The target is a RES domain-containing protein from Actinomycetes.

Target sequence: MDVVAIRRALDDVFDDAIVYHAFTDYMRDYEMIVYVGAEPRSAIPPTHLRYLFRHCVEVDVRTAVTSETWKRSLSDQLVDYETGKDLDGYVWGVRWQPLYPGAVVVDDSPRARAWSNALGINFHEVHIDSNGHNLKLVFSDLTVTEVPAGYTPFRIDETTL

Starting minibinder sequence: MTFREIYEILRAGKHPRHDDVYRVIDESDDPELEEILEELLDVRFKAKFEKDEEKKEEYYEEYDELIDELAAFAQ

Folding the sequences together gives this model.
Amino acid sequence: MDVVAIRRALDDVFDDAIVYHAFTDYMRDYEMIVYVGAEPRSAIPPTHLRYLFRHCVEVDVRTAVTSETWKRSLSDQLVDYETGKDLDGYVWGVRWQPLYPGAVVVDDSPRARAWSNALGINFHEVHIDSNGHNLKLVFSDLTVTEVPAGYTPFRIDETTL
Amino acid sequence: MTFREIYEILRAGKHPRHDDVYRVIDESDDPELEEILEELLDVRFKAKFEKDEEKKEEYYEEYDELIDELAAFAQ
């Protein structure tokens, strides 16, 4: 995916919900899972998108979810998270992070250039700013896929043990 | 947030928040403005899921055309 396509793919999920992000394929890649709710006029049902940042050589994650939001999230007796109904901003701050003010591709990134020179493939730097989880990623490629409900994050391959 | 503020965000090549657009739609007395804003949201939503790059680009072009139509309401 070229830089124009990367920028567009990140813009596509502005103000949607980040529900999960982690290293995957052991520690080589980084994934971000976004929940996209249904629009009233659209026939498209709500779905999850998987943003896979390949060869993620740098990851900086800063969390700023408030103590008030965390206090609401200590109990296992949580209100209906699956529909998002009755989730106040504090529950959103723990389980779901709105992708707002949004993501940008860093123009002429010195960090991406240094990695590109060192490894001989192109790297990109993106900053993903949400309400309480802020990410800075340096990676070689982005792929976006729809995932079904019940998607399971990376698991260690038990069949090879 | 006002319609003019939403229009300025769109004109800058950025996206307004969904709830801000819906609030303007709900508070508007102009059915023509409401229809354009609803179509803007629908086209953007369809573009998110379009896998055919050519058709996806057509949705983005339609989105930009809708922004141009909004200019008449910003006066």

All structures and effects on binding described here are computed predictions, not laboratory measurements.

The mutant carrying His18 to Arg and Tyr22 to Phe is predicted to bind the target about as well as the starting binder. Arg18 keeps a backbone hydrogen bond to target Asp15 and adds a salt bridge with target Glu39, while Phe22 lacks the hydroxyl that bonded to that glutamate. Gain and loss may cancel. The starting binder remains the template, the design on which new mutations are made.

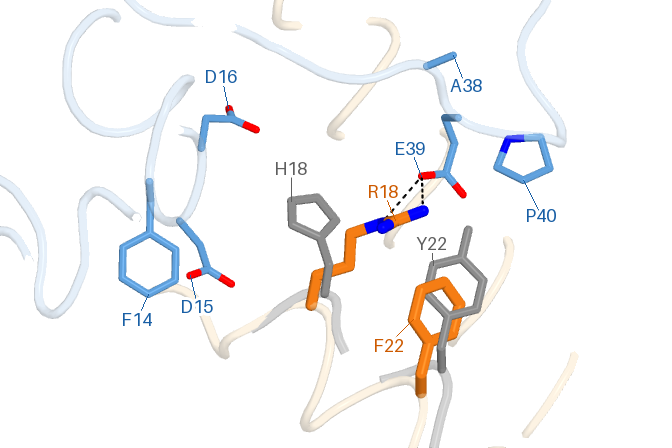
His18 to Arg and Tyr22 to Phe near target Asp15 and Glu39, with old side chains gray, new ones orange and target residues blue. Throughout, dashed lines are the polar contacts of just the one model drawn; only those that persist from model to model count as bonds in the text.

Judged against the template, Lys56 to Ala with Glu57 to Pro confers greatly diminished predicted binding. The old residues form salt bridges with target Asp12 and Arg8, respectively, and the mutant has no dependable bound structure. Both charges are gone and proline may disturb the fourth helix, but these effects cannot be separated.

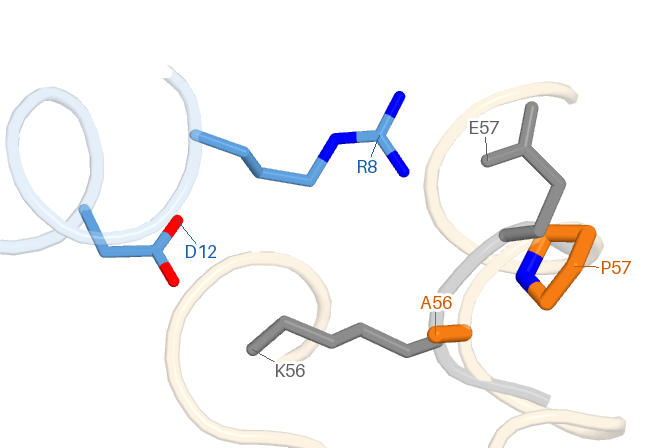
Lys56 to Ala and Glu57 to Pro, laid onto the template's pose beside target Arg8 and Asp12.

Grafting Arg17 to Ser onto the template is predicted to loosen its grip severely. From a binder loop, Arg17 lies against target Asp15 and Tyr100 and pairs with the aspartate's charge. Serine, short and neutral, can presumably do neither job.

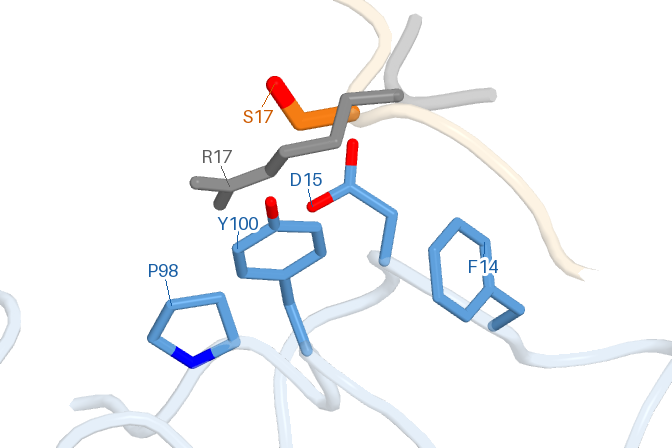
Arg17 to Ser beside target Phe14, Asp15 and Tyr100.

Together, Glu35 to Val and Lys48 to Gln push predicted binding sharply downward. In the template's third helix, Glu35 pairs with target Arg41, while Lys48 pairs with target Asp16 and hydrogen-bonds to the backbone of target Asp12. Neutralizing both may be why the mutant cannot be placed reliably.

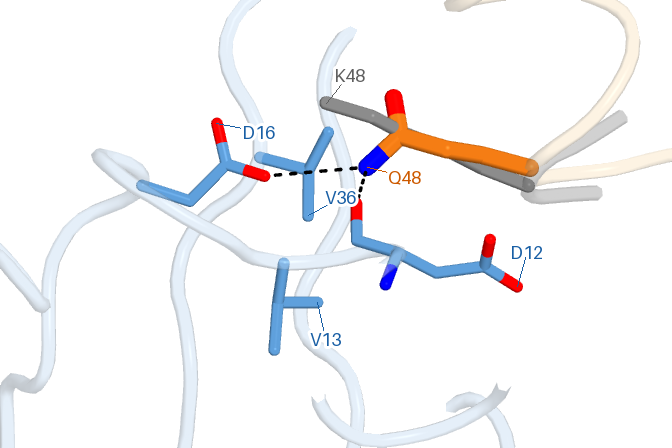
Lys48 to Gln among target Asp12, Asp16 and Val36.

In silico, combining His18 to Arg, Tyr22 to Glu and Phe49 to Ile should raise affinity. Arg18 again bridges to target Glu39 and now touches Pro40 beside it, and binder Lys51 gains a salt bridge with target Glu146. Yet Glu22 trades a hydrogen bond to Glu39 for an encounter of like charges, and Ile49 meets only target Ile44, where phenylalanine also reaches Val36, Thr47, Leu49 and Glu146. The contacts explain the gain only partly, and no one mutation can claim it. This mutant becomes the template.

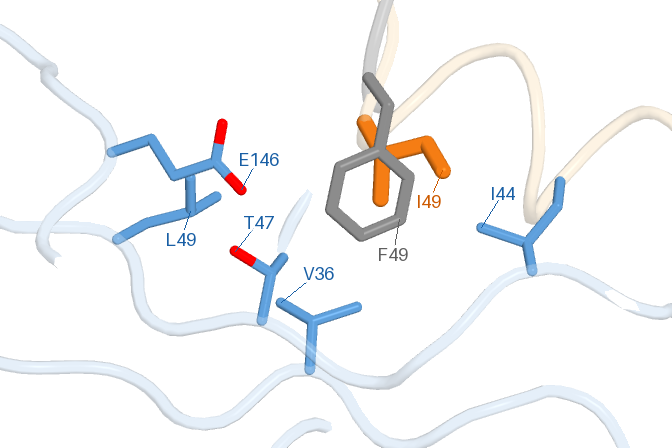
Phe49 to Ile facing target Val36, Ile44, Thr47, Leu49 and Glu146.

The mutant with Arg17 to Ser and Phe45 to Ile is expected to bind far less avidly than the template. It gives up the arginine's hold on target Phe14, Asp15 and Tyr100, along with a third-helix ring that covers target Ala38, Glu39 and Ile44. Since Ser17 alone is very damaging in the starting binder, the cost of Ile45 is unknown.

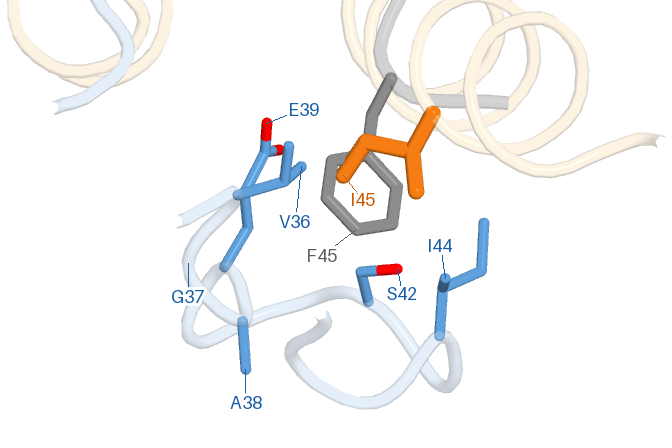
Phe45 to Ile near target Ala38, Glu39 and Ile44.

Relative to the template, Ile49 to Trp confers diminished binding in the prediction. The indole contacts target Val36 and Thr47 instead of Ile44. Elsewhere, binder Arg18 loses its backbone bond to target Asp15, and binder Glu38 parts from target Arg41, which suggests that fitting the large ring shifts the binder.

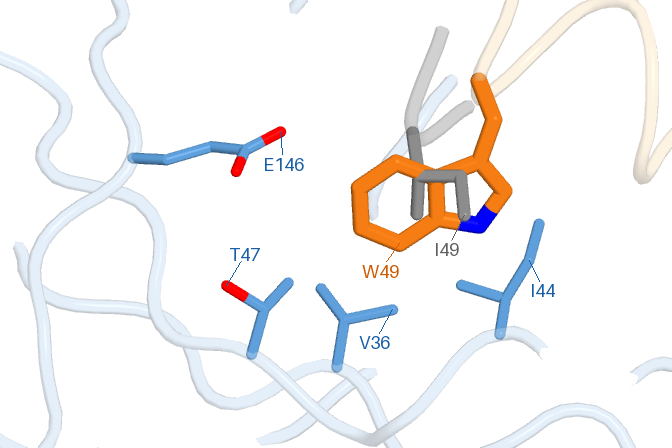
Ile49 to Trp beside target Val36, Ile44 and Thr47.

Introducing His15 to Phe, Leu41 to Tyr and Ile49 to Val is expected to weaken the template's grip drastically. Beforehand, the loop residue His15 rests on target Phe14, Leu41 grazes target Glu39 and Arg41, and Ile49 meets target Ile44. The mutant's placement is too uncertain to show which change does the harm.

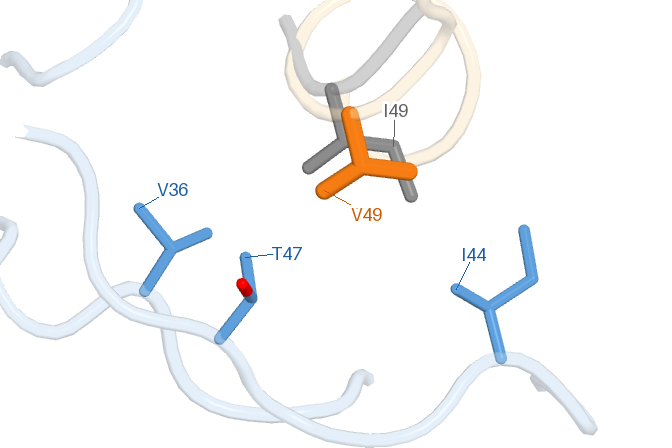
Ile49 to Val with target Val36, Ile44 and Thr47.

Arg17 to Tyr drives computed binding steeply downward. A ring might pack with target Phe14 and Tyr100, but it offers target Asp15 no positive charge, and no convincing complex emerges. Bulk alone appears insufficient here.

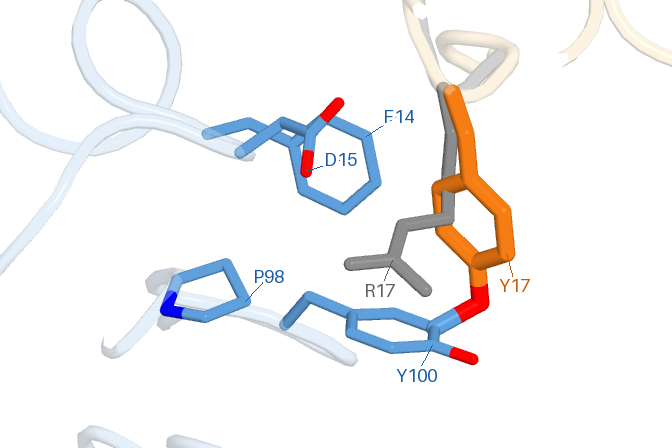
Arg17 to Tyr near target Phe14, Asp15 and Tyr100.

In silico, Arg17 to Lys with Lys46 to Arg should lower affinity. Lys17 preserves the packing against target Phe14, Asp15 and Tyr100 but misses the salt bridge, while position 46, previously without a stable partner, reaches target Ser42. Although the mutations are not isolated, the serine, tyrosine and lysine results all fit a need for arginine's long reach and forked, charged tip at position 17.

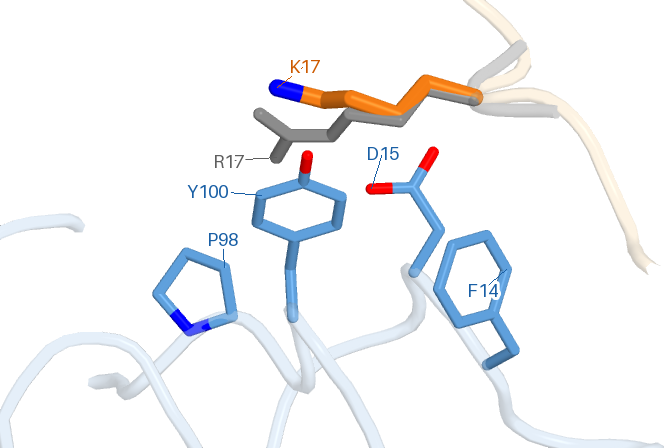
Arg17 to Lys among target Phe14, Asp15, Pro98 and Tyr100.

A mutant combining Arg17 to Ser and Glu22 to Met is predicted to bind much more weakly than the template. Methionine removes a negative charge from the vicinity of target Glu39, but any relief seems too small to offset losing the arginine's bridge to target Asp15.

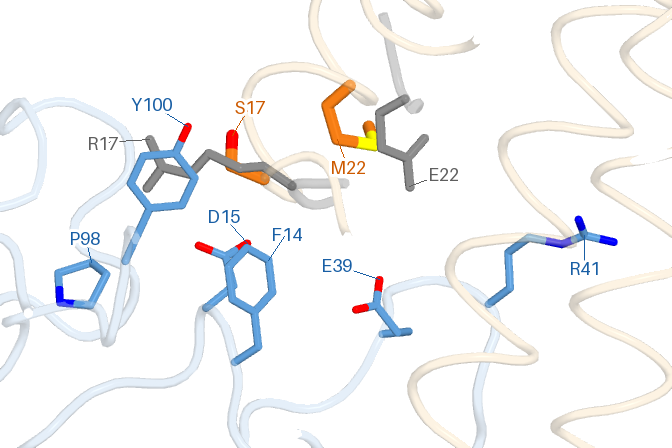
Arg17 to Ser and Glu22 to Met with target Asp15, Glu39, Arg41 and Tyr100.

Compared with the template, Phe45 to Ile with Lys48 to Arg gives far poorer predicted binding. The template sets the flat ring of Phe45 against the target loop around Glu39, and Lys48 against target Asp12 and Asp16. The mutant keeps both hydrophobicity and charge yet finds no well-defined position, so shape probably matters at one site or both.

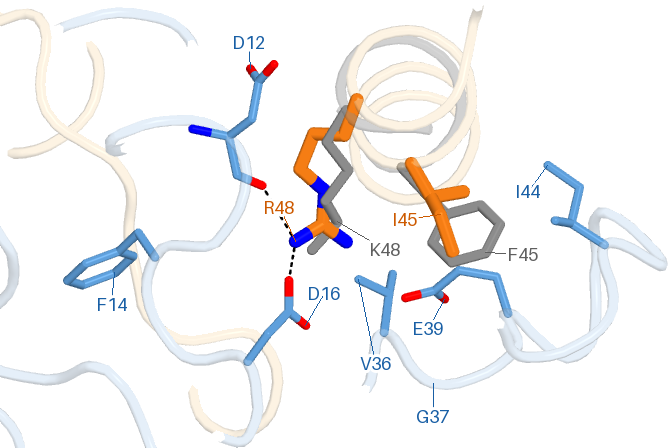
Phe45 to Ile and Lys48 to Arg near target Asp12, Asp16, Glu39 and Ile44.

Placing Arg44 to Met on the template is predicted to loosen its grip. This third-helix arginine hydrogen-bonds to the backbone of target Asp11 and lies along the neighboring Asp12. Methionine has no side-chain donor and only brushes Asp12, which plausibly accounts for the decline.

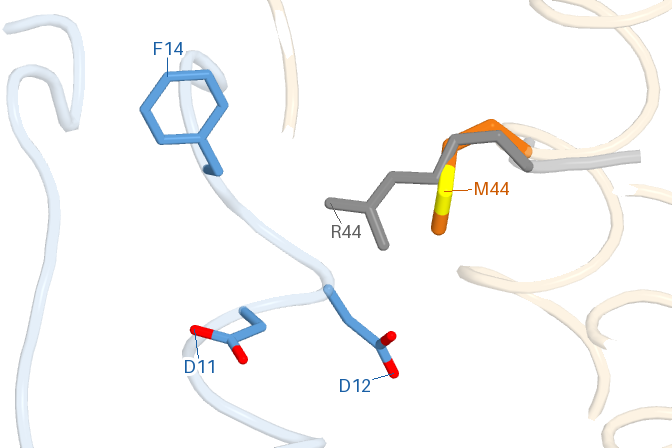
Arg44 to Met beside target Asp11, Asp12 and Phe14.

Lys51 to Arg pushes predicted binding upward. In the loop after the third helix, the lysine's salt bridge with target Glu146 gives way to arginine packing against target Val144, and binder Ile49 gains contact with target Val36 and Thr47. A closer fit to these strands apparently outweighs the lost ion pair. The mutation joins the template.

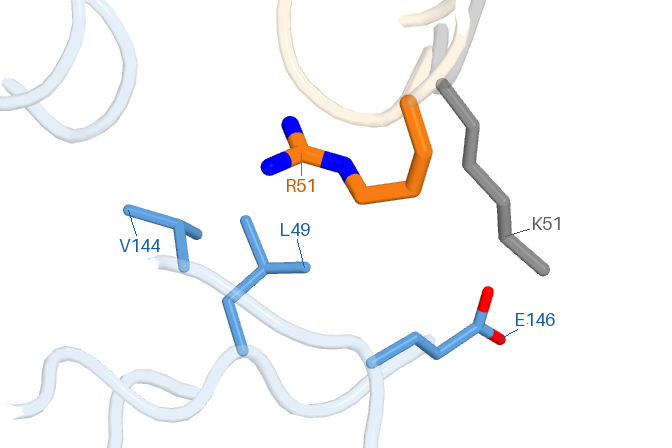
Lys51 to Arg facing target Leu49, Val144 and Glu146.

In silico, Asp19 to Glu, Ile49 to Val and Arg51 to Glu together should lower affinity greatly. Position 19 loses a salt bridge with target Lys85, the shorter Val49 scarcely reaches target Val36 and Ile44, and Glu51 leaves target Val144 and sits near the like-charged Glu146. Binder Arg44 and Lys48 also lose some packing. Any of the three mutations could contribute.

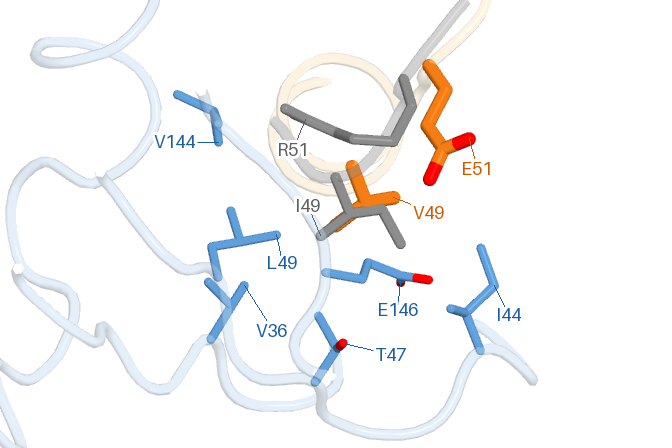
Ile49 to Val and Arg51 to Glu with target Val36, Ile44, Val144 and Glu146.

The mutant with Glu34 to Lys and Asp42 to Ile is predicted to bind more avidly than the template. Ile42 extends the aspartate's contact with target Arg41 to the adjacent Ser42, although binder Ile49 slips off target Ile44. Position 34 has no lasting contact before or after. Broader packing may help, as may a less negative binder facing a largely acidic site, and both mutations are kept.

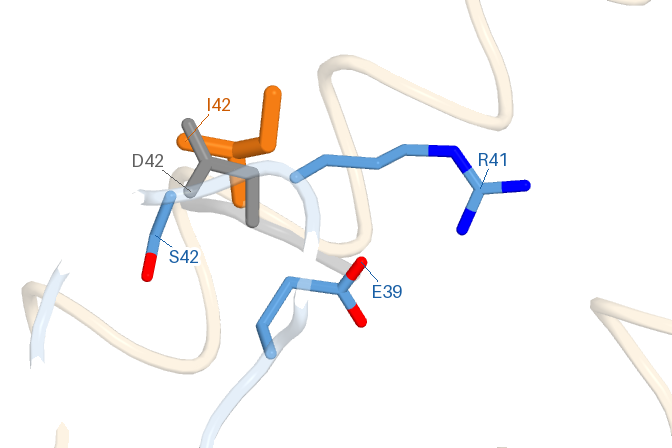
Asp42 to Ile beside target Glu39, Arg41 and Ser42.

This mutant is the best design overall and is predicted to bind far better than the starting binder, with a confidently modelled interface. It carries His18 to Arg, Tyr22 to Glu, Glu34 to Lys, Asp42 to Ile, Phe49 to Ile and Lys51 to Arg.

Final sequence: MTFREIYEILRAGKHPRRDDVERVIDESDDPELKEILEELLIVRFKAKIERDEEKKEEYYEEYDELIDELAAFAQ

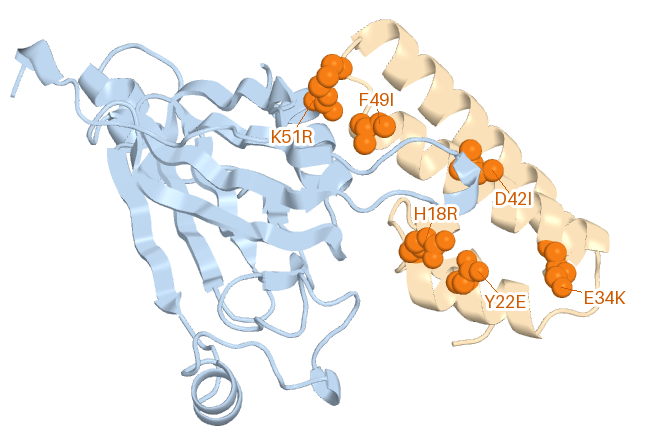
The final complex, with the target pale blue, the binder pale orange and side chains that differ from the start as orange spheres.

The predictions favor a binder that meets this target's acidic residues with well-placed basic side chains. Single mutations make the clearest case for Arg17, paired with target Asp15, and Arg44, bonded to the backbone of target Asp11. In the final model, binder Arg18, Lys48 and Lys56 also pair with target Glu39, Asp16 and Asp12, respectively, and binder Tyr60 hydrogen-bonds to that same Asp12. The target's Arg41 takes acidic partners, binder Glu22 and Glu38.

For packing, the favored design presents aromatic Phe45 and aliphatic Ile42 to the target stretch from Val36 to Ile44, a medium-sized Ile49 to target Thr47, and the long Arg51 to target Leu49. The predictions argue against replacing Arg17, removing the hydrogen-bond donor at binder position 44, or enlarging position 49 to tryptophan. On the weaker evidence of combined mutations, they also disfavor isoleucine at 45, valine at 49, an acid at 51, substitutes for Lys48, and alanine at 56 together with proline at 57.